Student: The target is a four helix bundle protein from Gemmatimonas.

Target sequence: MQDPANIQAWHRAIELAVRVHRITRSIRRAEAPGLASQLRRAVGSIPTNIAEGVGQPTAADCARFLSYAISSAFEVESHLVLAEKLGLRLPGIGDAIDETRQVRRMTYGLRQHFVRKAADEKAAAKGKEASRPSDLPPPP

Starting minibinder: LEKLENMIDIQAKEFRDISDKYLPKDIKKFMNKYTEIVIKFLREELEELRKKKEEDDDDDDDDDDDDDDEDDLLELLNLFKRVFMIMVRKNAR

The two are predicted to dock like this:
């Protein structure tokens, strides 16, 4: 949790969740059954998965949780676009779609950092095995 | 709404107490900023619900929408608590 980029992505995801929850208050059940509930569940998964990922013991596991967060962001965008296509009058929905995309891109960048770090960790482990001299006994 | 206001106040105190007890100084700074942001937002939303209730009582209102608004705010409080506790667990060890 020492990386400022992790904290920034997490904060942005919380602010997005706040924004989307506010929009769901304007979705009438009769107009779009289940949409508000699905939006709230999907948007809540973004900061949850970022938080879970940043504490993982390996970079590969961090990247996996960030992939879950990215998938949730695609779900949120899909639901918001659907609401727009249904003609629902939801103040701020365009800004919410844009912020969802921004959070997804930020989270993707962070994921790619951990993918590279996981590859470096694997290469270092392989280098350690390959550098074991055949003339010496292996370390205990 | 008074029940929900009390729950928000209790949660604000709990967030501060947990942060003080379990978190290192650097993480505590960030979590206290998080607490200020989310609690301020929740209080602002509660005030908007109070104004809406007072302003629009003479219209045919949809009682389902009123219950959904309070449930939405409670759901958001619970989301903030869940995320807070994940961060505490990850950084207190």
């Amino acid at each position: 949790m020492q990386d400022p980029a992790n904290i920034q992505a997490w904060h942005r995801a919380i602010e997005l969740a706040v924004r989307v929850h506010r929009i769901t208050r304007s979705i009438r059940r009769a107009e779009a059954p289940g949409l508000a509930s699905q939006l709230r569940r999907a948007v809540g998964s973004i900061p949850t998965n970022i938080a879970e990922g940043v504490g993982q013991p390996t970079a590969a596991d961090c990247a996996r949780f960030l992939s879950y967060a990215i998938s949730s962001a695609f779900e949120v965008e899909s639901h918001l676009v659907l609401a727009e296509k249904l003609g629902l009058r939801l103040p701020g929905i365009g800004d919410a779609i844009d912020e969802t995309r921004q959070v997804r891109r930020m989270t993707y960048g962070l994921r790619q950092h951990f993918v590279r770090k996981a590859a470096d960790e694997k290469a270092a482990a392989k280098g350690k095995e390959a550098s074991r001299p055949s003339d010496l006994p292996p370390p205990p | 709404l008074e029940k929900l206001e009390n729950m928000i106040d209790i949660q604000a105190k709990e967030f501060r107490d947990i942060s003080d007890k379990y978190l290192p100084k650097d993480i505590k700074k960030f979590m206290n900023k998080y607490t200020e942001i989310v609690i301020k937002f929740l209080r602002e939303e509660l005030e908007e619900l109070r104004k809406k209730k007072e302003e629009d009582d003479d219209d045919d209102d949809d009682d389902d929408d009123d219950d959904d608004d309070e449930d939405d705010l409670l759901e958001l409080l619970n989301l903030f608590k869940r995320v807070f506790m994940i961060m505490v667990r990850k950084n207190a060890r």

Tutor: All structures and effects on binding here are computed rather than measured, and they may be mistaken.

Student: What does I27Q/M87F do?

Tutor: Predicted affinity is lower. Binder position 27 in helix 2 turns polar, and position 87 in helix 3 turns aromatic. Neither the start nor this candidate settles reliably on the target, so contacts cannot explain the drop.

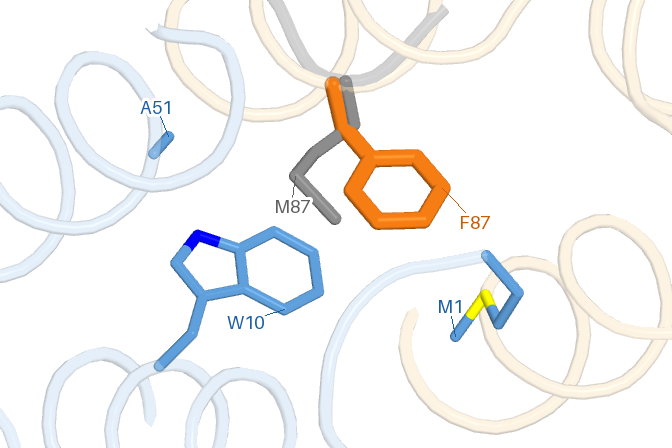
M87F near target Met1, Trp10 and Ala51, with the old side chain gray, the new one orange and target residues blue. The close-ups each come from a single predicted structure, whose polar contacts are dashed; the description keeps to bonds found in a majority of the models.

Student: And Y34S/D72E/E75Q/M87D?

Tutor: It is expected to be a weaker binder. Helix 2 loses an aromatic ring, while helix 3 has its acidic groups rearranged and loses a hydrophobic methionine. Its placement is too uncertain to single out a cause.

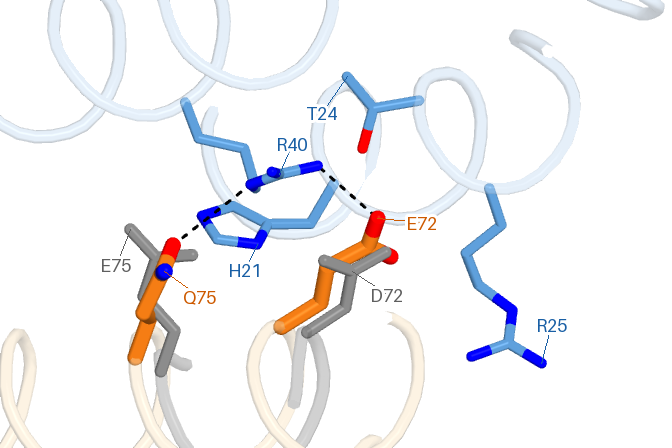
D72E and E75Q with target His21, Thr24, Arg25 and Arg40.

Student: How about I27V/V38L/E45R?

Tutor: That lowers predicted affinity. Two hydrophobic side chains in helix 2 change size and a charge is reversed, still without a dependable binding position.

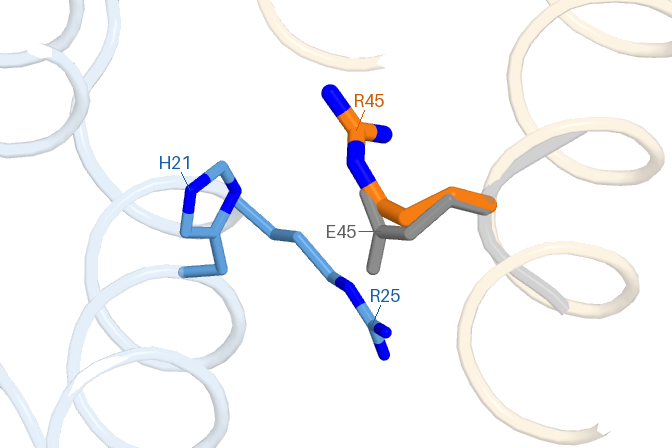
E45R near target His21 and Arg25, with the old binder overlaid on the new pose.

Student: What happens with L49S/D65E?

Tutor: Predicted affinity is essentially unchanged. A helix 2 leucine becomes small and polar, and an acid in the binder's long loop lengthens. Docking remains uncertain, and the start stays the working design.

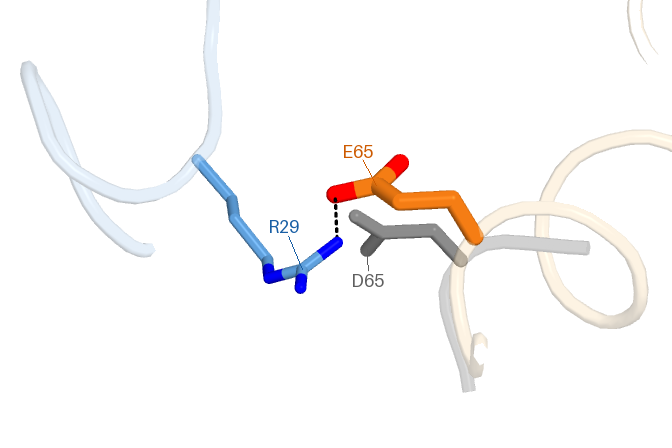
D65E near target Arg29, with the old binder overlaid on the new pose.

Student: What about I27E/D69A?

Tutor: A weaker binder is expected. Helix 2 gains a charge and the loop loses one, but there are no trustworthy contacts to interpret.

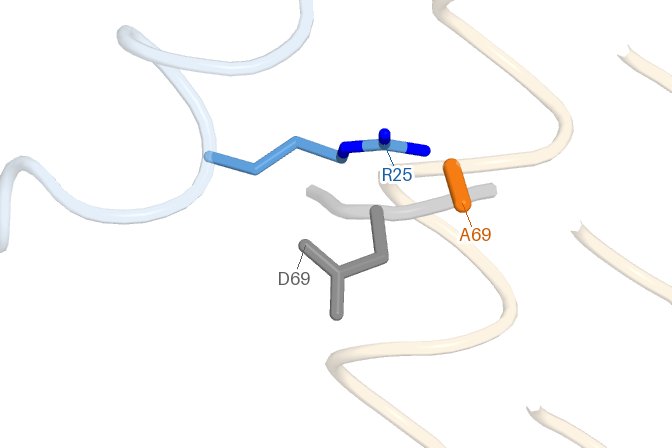
D69A with target Arg25.

Student: And F80L/K90E?

Tutor: Predicted affinity is lower here too. Helix 3 gives up a ring and swaps a positive charge for a negative one. With the complex still ill defined, the reason is unclear.

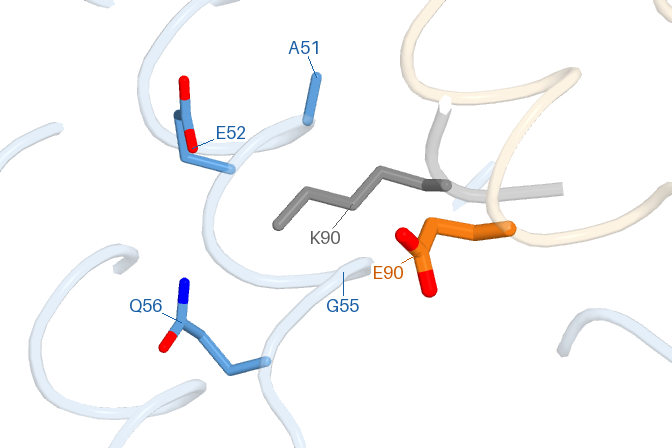
K90E with target Ala51, Glu52, Gly55 and Gln56.

Student: What comes of M31F/Y34Q/D69T?

Tutor: Predicted affinity is higher, and this becomes the working design. The binder now takes up a well-defined position. In helix 2, Phe31 rests against target Trp10, while Gln34 lies against Trp10, His11 and Ile14 and hydrogen bonds to His11. The loop's Thr69 makes no lasting contact. Aromatic packing beside a directional hydrogen bond plausibly anchors the helix, though no mutation is tested alone.

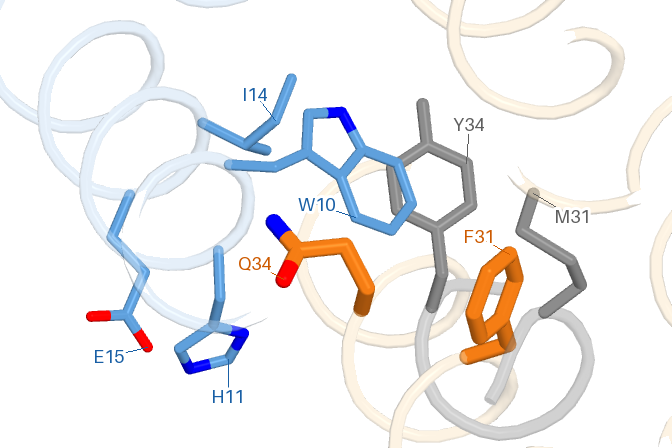
Y34Q and M31F with target Trp10, His11, Ile14 and Glu15.

Student: How does D62E/E75Q/L76V fare?

Tutor: It is expected to be a weaker binder. In helix 3, Glu75 forms a salt bridge with target Arg41 that neutral glutamine cannot keep. Leu76 sits against target His21, which the shorter valine hardly reaches. Binder Asp72 and Lys90 also lose their packing on target Arg40 and Gln2, respectively. The loop's Glu62 gains only a brush with target Arg28, probably too little to compensate.

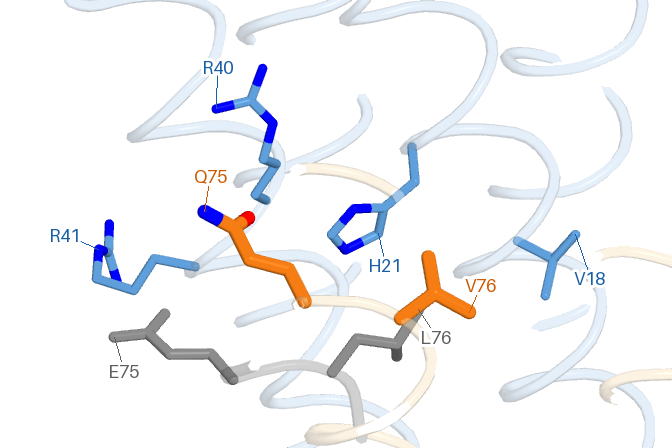
L76V and E75Q with target Val18, His21, Arg40 and Arg41.

Student: And F30Q/I37F?

Tutor: This is expected to be a stronger binder, so both helix 2 mutations are kept. Ile37 only grazes target Glu15 and Val18, whereas phenylalanine packs against both. Position 30 goes from no stable contact to lightly touching target Ile7 and His11. The larger side chain at 37 may fill spare room, outweighing a lost salt bridge between binder Asp64 and target Arg29.

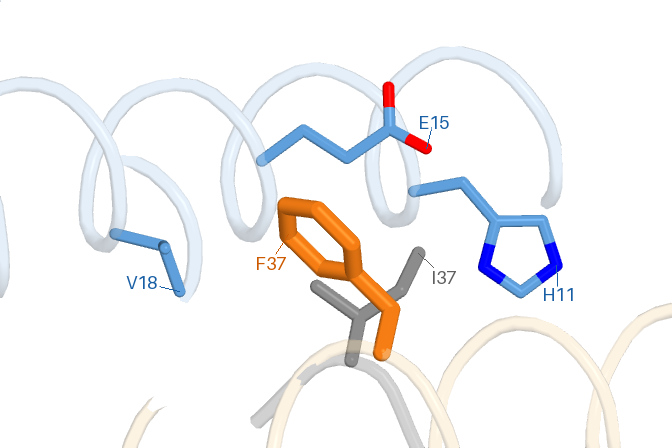
I37F with target His11, Glu15 and Val18.

Student: What does I27L/D65E/D68E do?

Tutor: It raises predicted affinity and is carried forward. Ile27 lies on target Met1, but Leu27 lies on Ile7, a helical residue that may offer firmer support. In the loop, position 65 shifts its faint contact from target Arg29 to Arg28, and Glu68 preserves the aspartate's salt bridge with Arg29. Binder Lys90 also gains a hydrogen bond to the backbone of target Ala51.

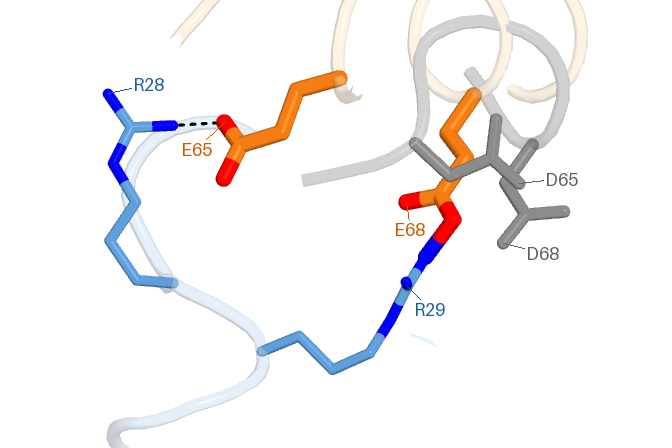
D68E and D65E with target Arg28 and Arg29.

Student: How about I10E/E65D/L76F/F80Y?

Tutor: Predicted affinity is higher, giving a new working design. Position 76 moves from target His21 to Ala17 and Val18, a hydrophobic patch that should suit phenylalanine. Tyr80 keeps the old ring's contact with target Ile14. Restored Asp65 forms a salt bridge with target Arg29, while position 10 in helix 1 stays out of the interface. Binder Val83 shifts from target Pro47 to Ala51, and Lys90 loses its hydrogen bonds to the backbone of target Ala51 and Glu52. The credit belongs to the set.

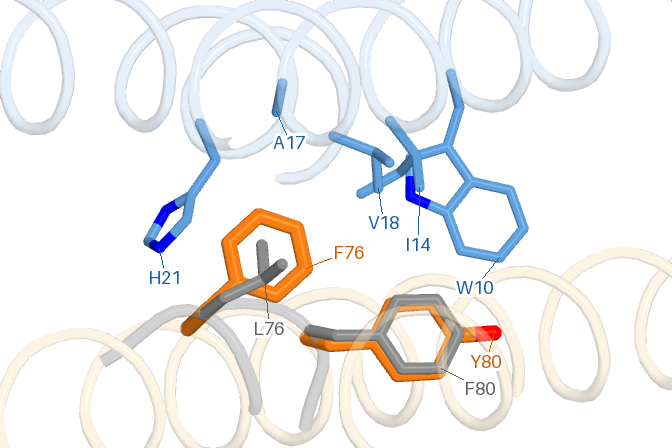
L76F and F80Y with target Trp10, Ile14, Ala17, Val18 and His21.

Student: And F41I/D64G/L73Y/F76Y?

Tutor: Predicted affinity is much lower. Phe41 in helix 2 spans target Val18, His21 and Arg22, and isoleucine loses His21. Tyr76 keeps target Ala17 but exchanges Val18 for His21. Tyr73 packs on target His21 and Arg25, where leucine only skims His21. Gly64 drops a light touch on target Arg29, and binder Gln34 comes off target Trp10. The added tyrosine contacts apparently cannot offset the losses.

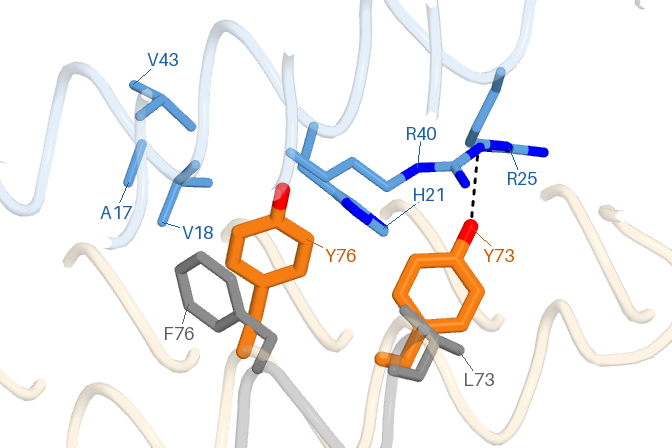
F76Y and L73Y with target Ala17, Val18, His21, Arg25, Arg40 and Val43.

Student: What about F41I/N91Q?

Tutor: A much weaker binder is expected. Ile41 again misses target His21. In helix 3, Asn91 brushes target Gln2 and Ile7, and glutamine retains only Ile7. Binder Glu45 gains packing on target Arg22, while Val83 leaves target Ala51. Both candidates with F41I fall sharply, suggesting that the broad ring matters, although neither isolates it.

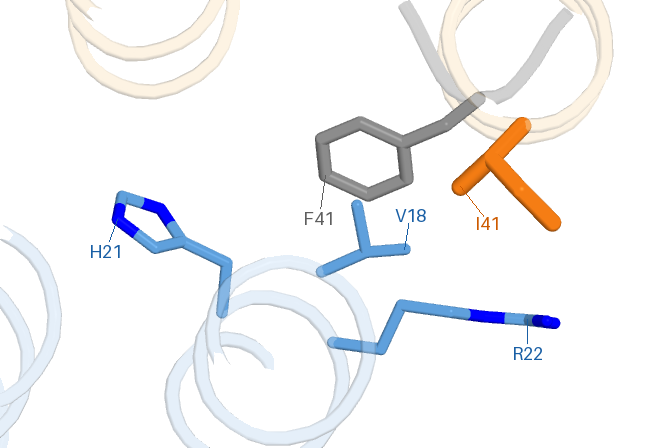
F41I with target Val18, His21 and Arg22.

Student: How does F31Y/R82M turn out?

Tutor: Predicted affinity is lower. Tyr31 still lies against target Trp10, and position 82 in helix 3 only grazes target Thr48 with either side chain. However, binder Gln34 loses its contact with Trp10. The added hydroxyl may disturb that corner, or the arginine's charge may be missed; the contacts do not settle it.

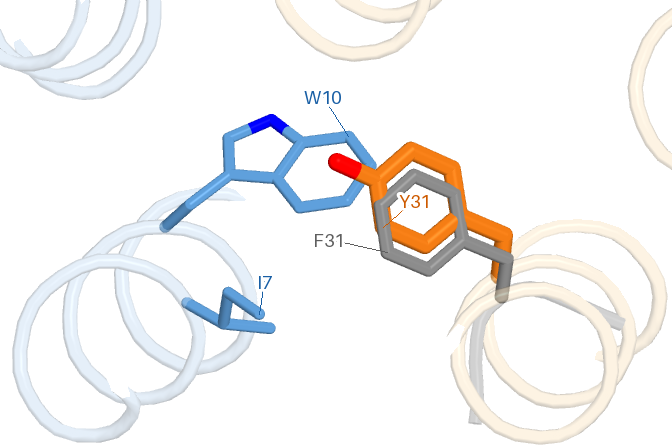
F31Y with target Ile7 and Trp10.

Student: And Q34E/V38E/E45I?

Tutor: It is expected to be a far weaker binder, and it no longer docks reliably. In the working design, Gln34 hydrogen bonds to target His11, Val38 skims target Ile14, and Glu45 forms a salt bridge with target Arg25. These helix 2 mutations remove that bridge and would put negative charges near hydrophobic Ile14 and acidic Glu15. Either effect could be costly.

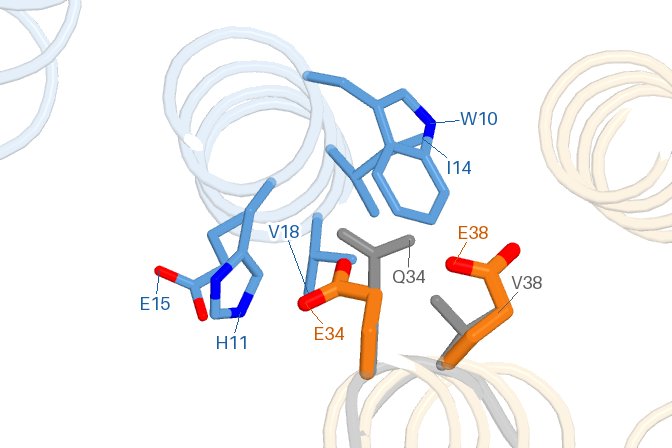
Q34E and V38E with target Trp10, His11, Ile14, Glu15 and Val18.

Student: What happens with K21E/D65E/L79G/K90A?

Tutor: Predicted affinity stays about the same, and the working design stands. Position 21 in helix 1 has no lasting contact either way. Glu65 trades the salt bridge with target Arg29 for light touches on target Ile27 and Arg29. Gly79 loses leucine's packing on target Gly44, and Ala90 keeps target Val54 but loses Gln2. These lost contacts may be dispensable, or the effects may cancel.

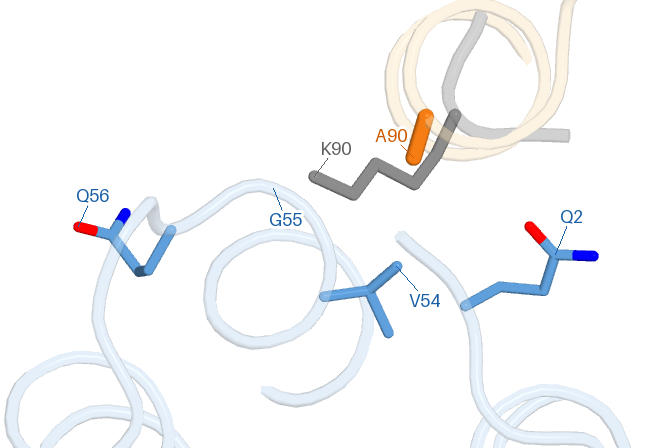
K90A with target Gln2, Val54, Gly55 and Gln56.

Student: How about V83G/K90M?

Tutor: A stronger binder is expected, and it becomes the working design. Met90 gives up target Gln2 but keeps Val54, whose hydrophobic side chain may suit methionine better than lysine. Val83 packs on target Trp10, Thr48 and Ala51, whereas glycine only skims Trp10 and Ala51. In the loop, Asp66 gains packing on target Arg29 and Gly34 and a hydrogen bond to the Gly34 backbone. Binder Asp72 and Met87 lose packing on target Arg40 and Ala51, respectively. The binder may be settling differently, but the contacts only partly explain the gain.

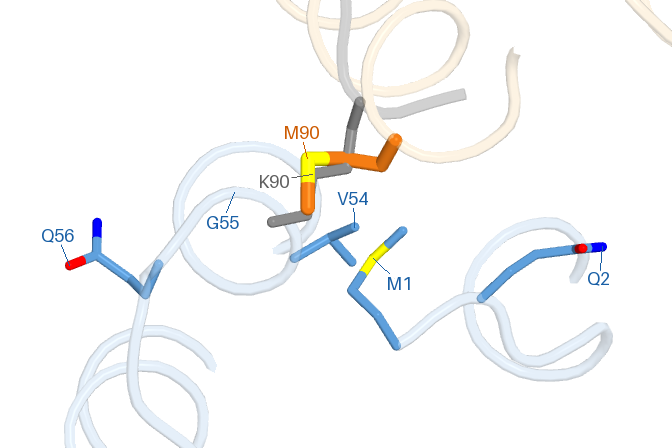
K90M with target Met1, Gln2, Val54, Gly55 and Gln56.

Student: And K40D/K52R?

Tutor: Predicted affinity barely moves, so neither mutation is kept. Both helix 2 positions lack a stable target contact before and after, which probably explains the indifference. Binder Asp63 gains packing on target Arg29 without evident benefit.

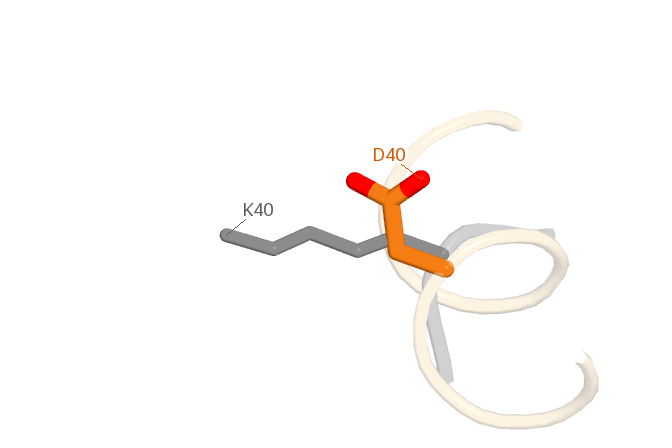
K40D, with no target residue close enough to be drawn.

Student: Which design comes out best overall?

Tutor: The working design that takes on V83G/K90M. Its predicted affinity is far higher than the start's, and its interface is modelled with confidence.

Final sequence: LEKLENMIDEQAKEFRDISDKYLPKDLKKQFNKQTEFVIKFLREELEELRKKKEEDDDDDDDDDDDDETEDDLLEFLNLYKRGFMIMVRMNAR

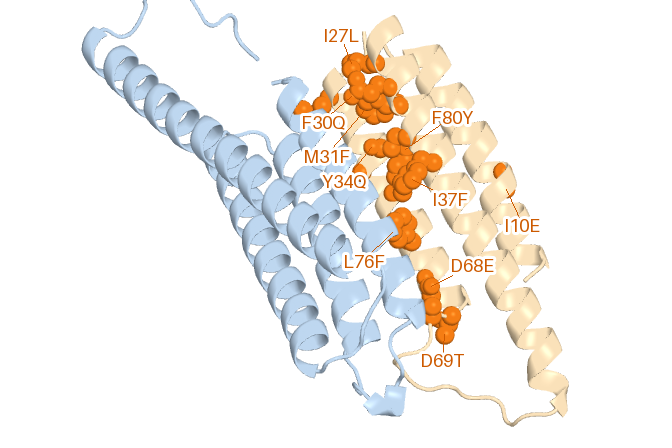
The final complex, with the target pale blue, the binder pale orange and side chains that differ from the start as orange spheres.

Student: What does this target want from a binder?

Tutor: The predictions favor aromatic and hydrophobic side chains along the target helix running from Ile7 to Arg22. From binder helix 2, Leu27 and Phe31 cover Ile7 and Trp10, Phe37 covers Glu15 and Val18, and Phe41 spans Val18, His21 and Arg22. Among them, neutral Gln34 hydrogen bonds to His11. From helix 3, Phe76 meets target Ala17, Val18 and His21, Tyr80 meets Trp10 and Ile14, and Ile86, Met87 and Met90 cover the region from Ala51 to Val54.

Around this core, the predictions favor acids facing the target's arginines. Binder Glu44 pairs with Arg22, Glu45 and Glu48 with Arg25, Asp64 with Arg29, and Asp72 with Arg40. Binder Arg82 supplies the opposite charge for target Glu52.

They disfavor candidates that shrink binder position 41 or 76, add hydroxyls to Phe31 or Phe76, put acids at 34 and 38, or remove the charge at 45 or 75. Because these mutations come in combinations, each warning about a single position remains an inference.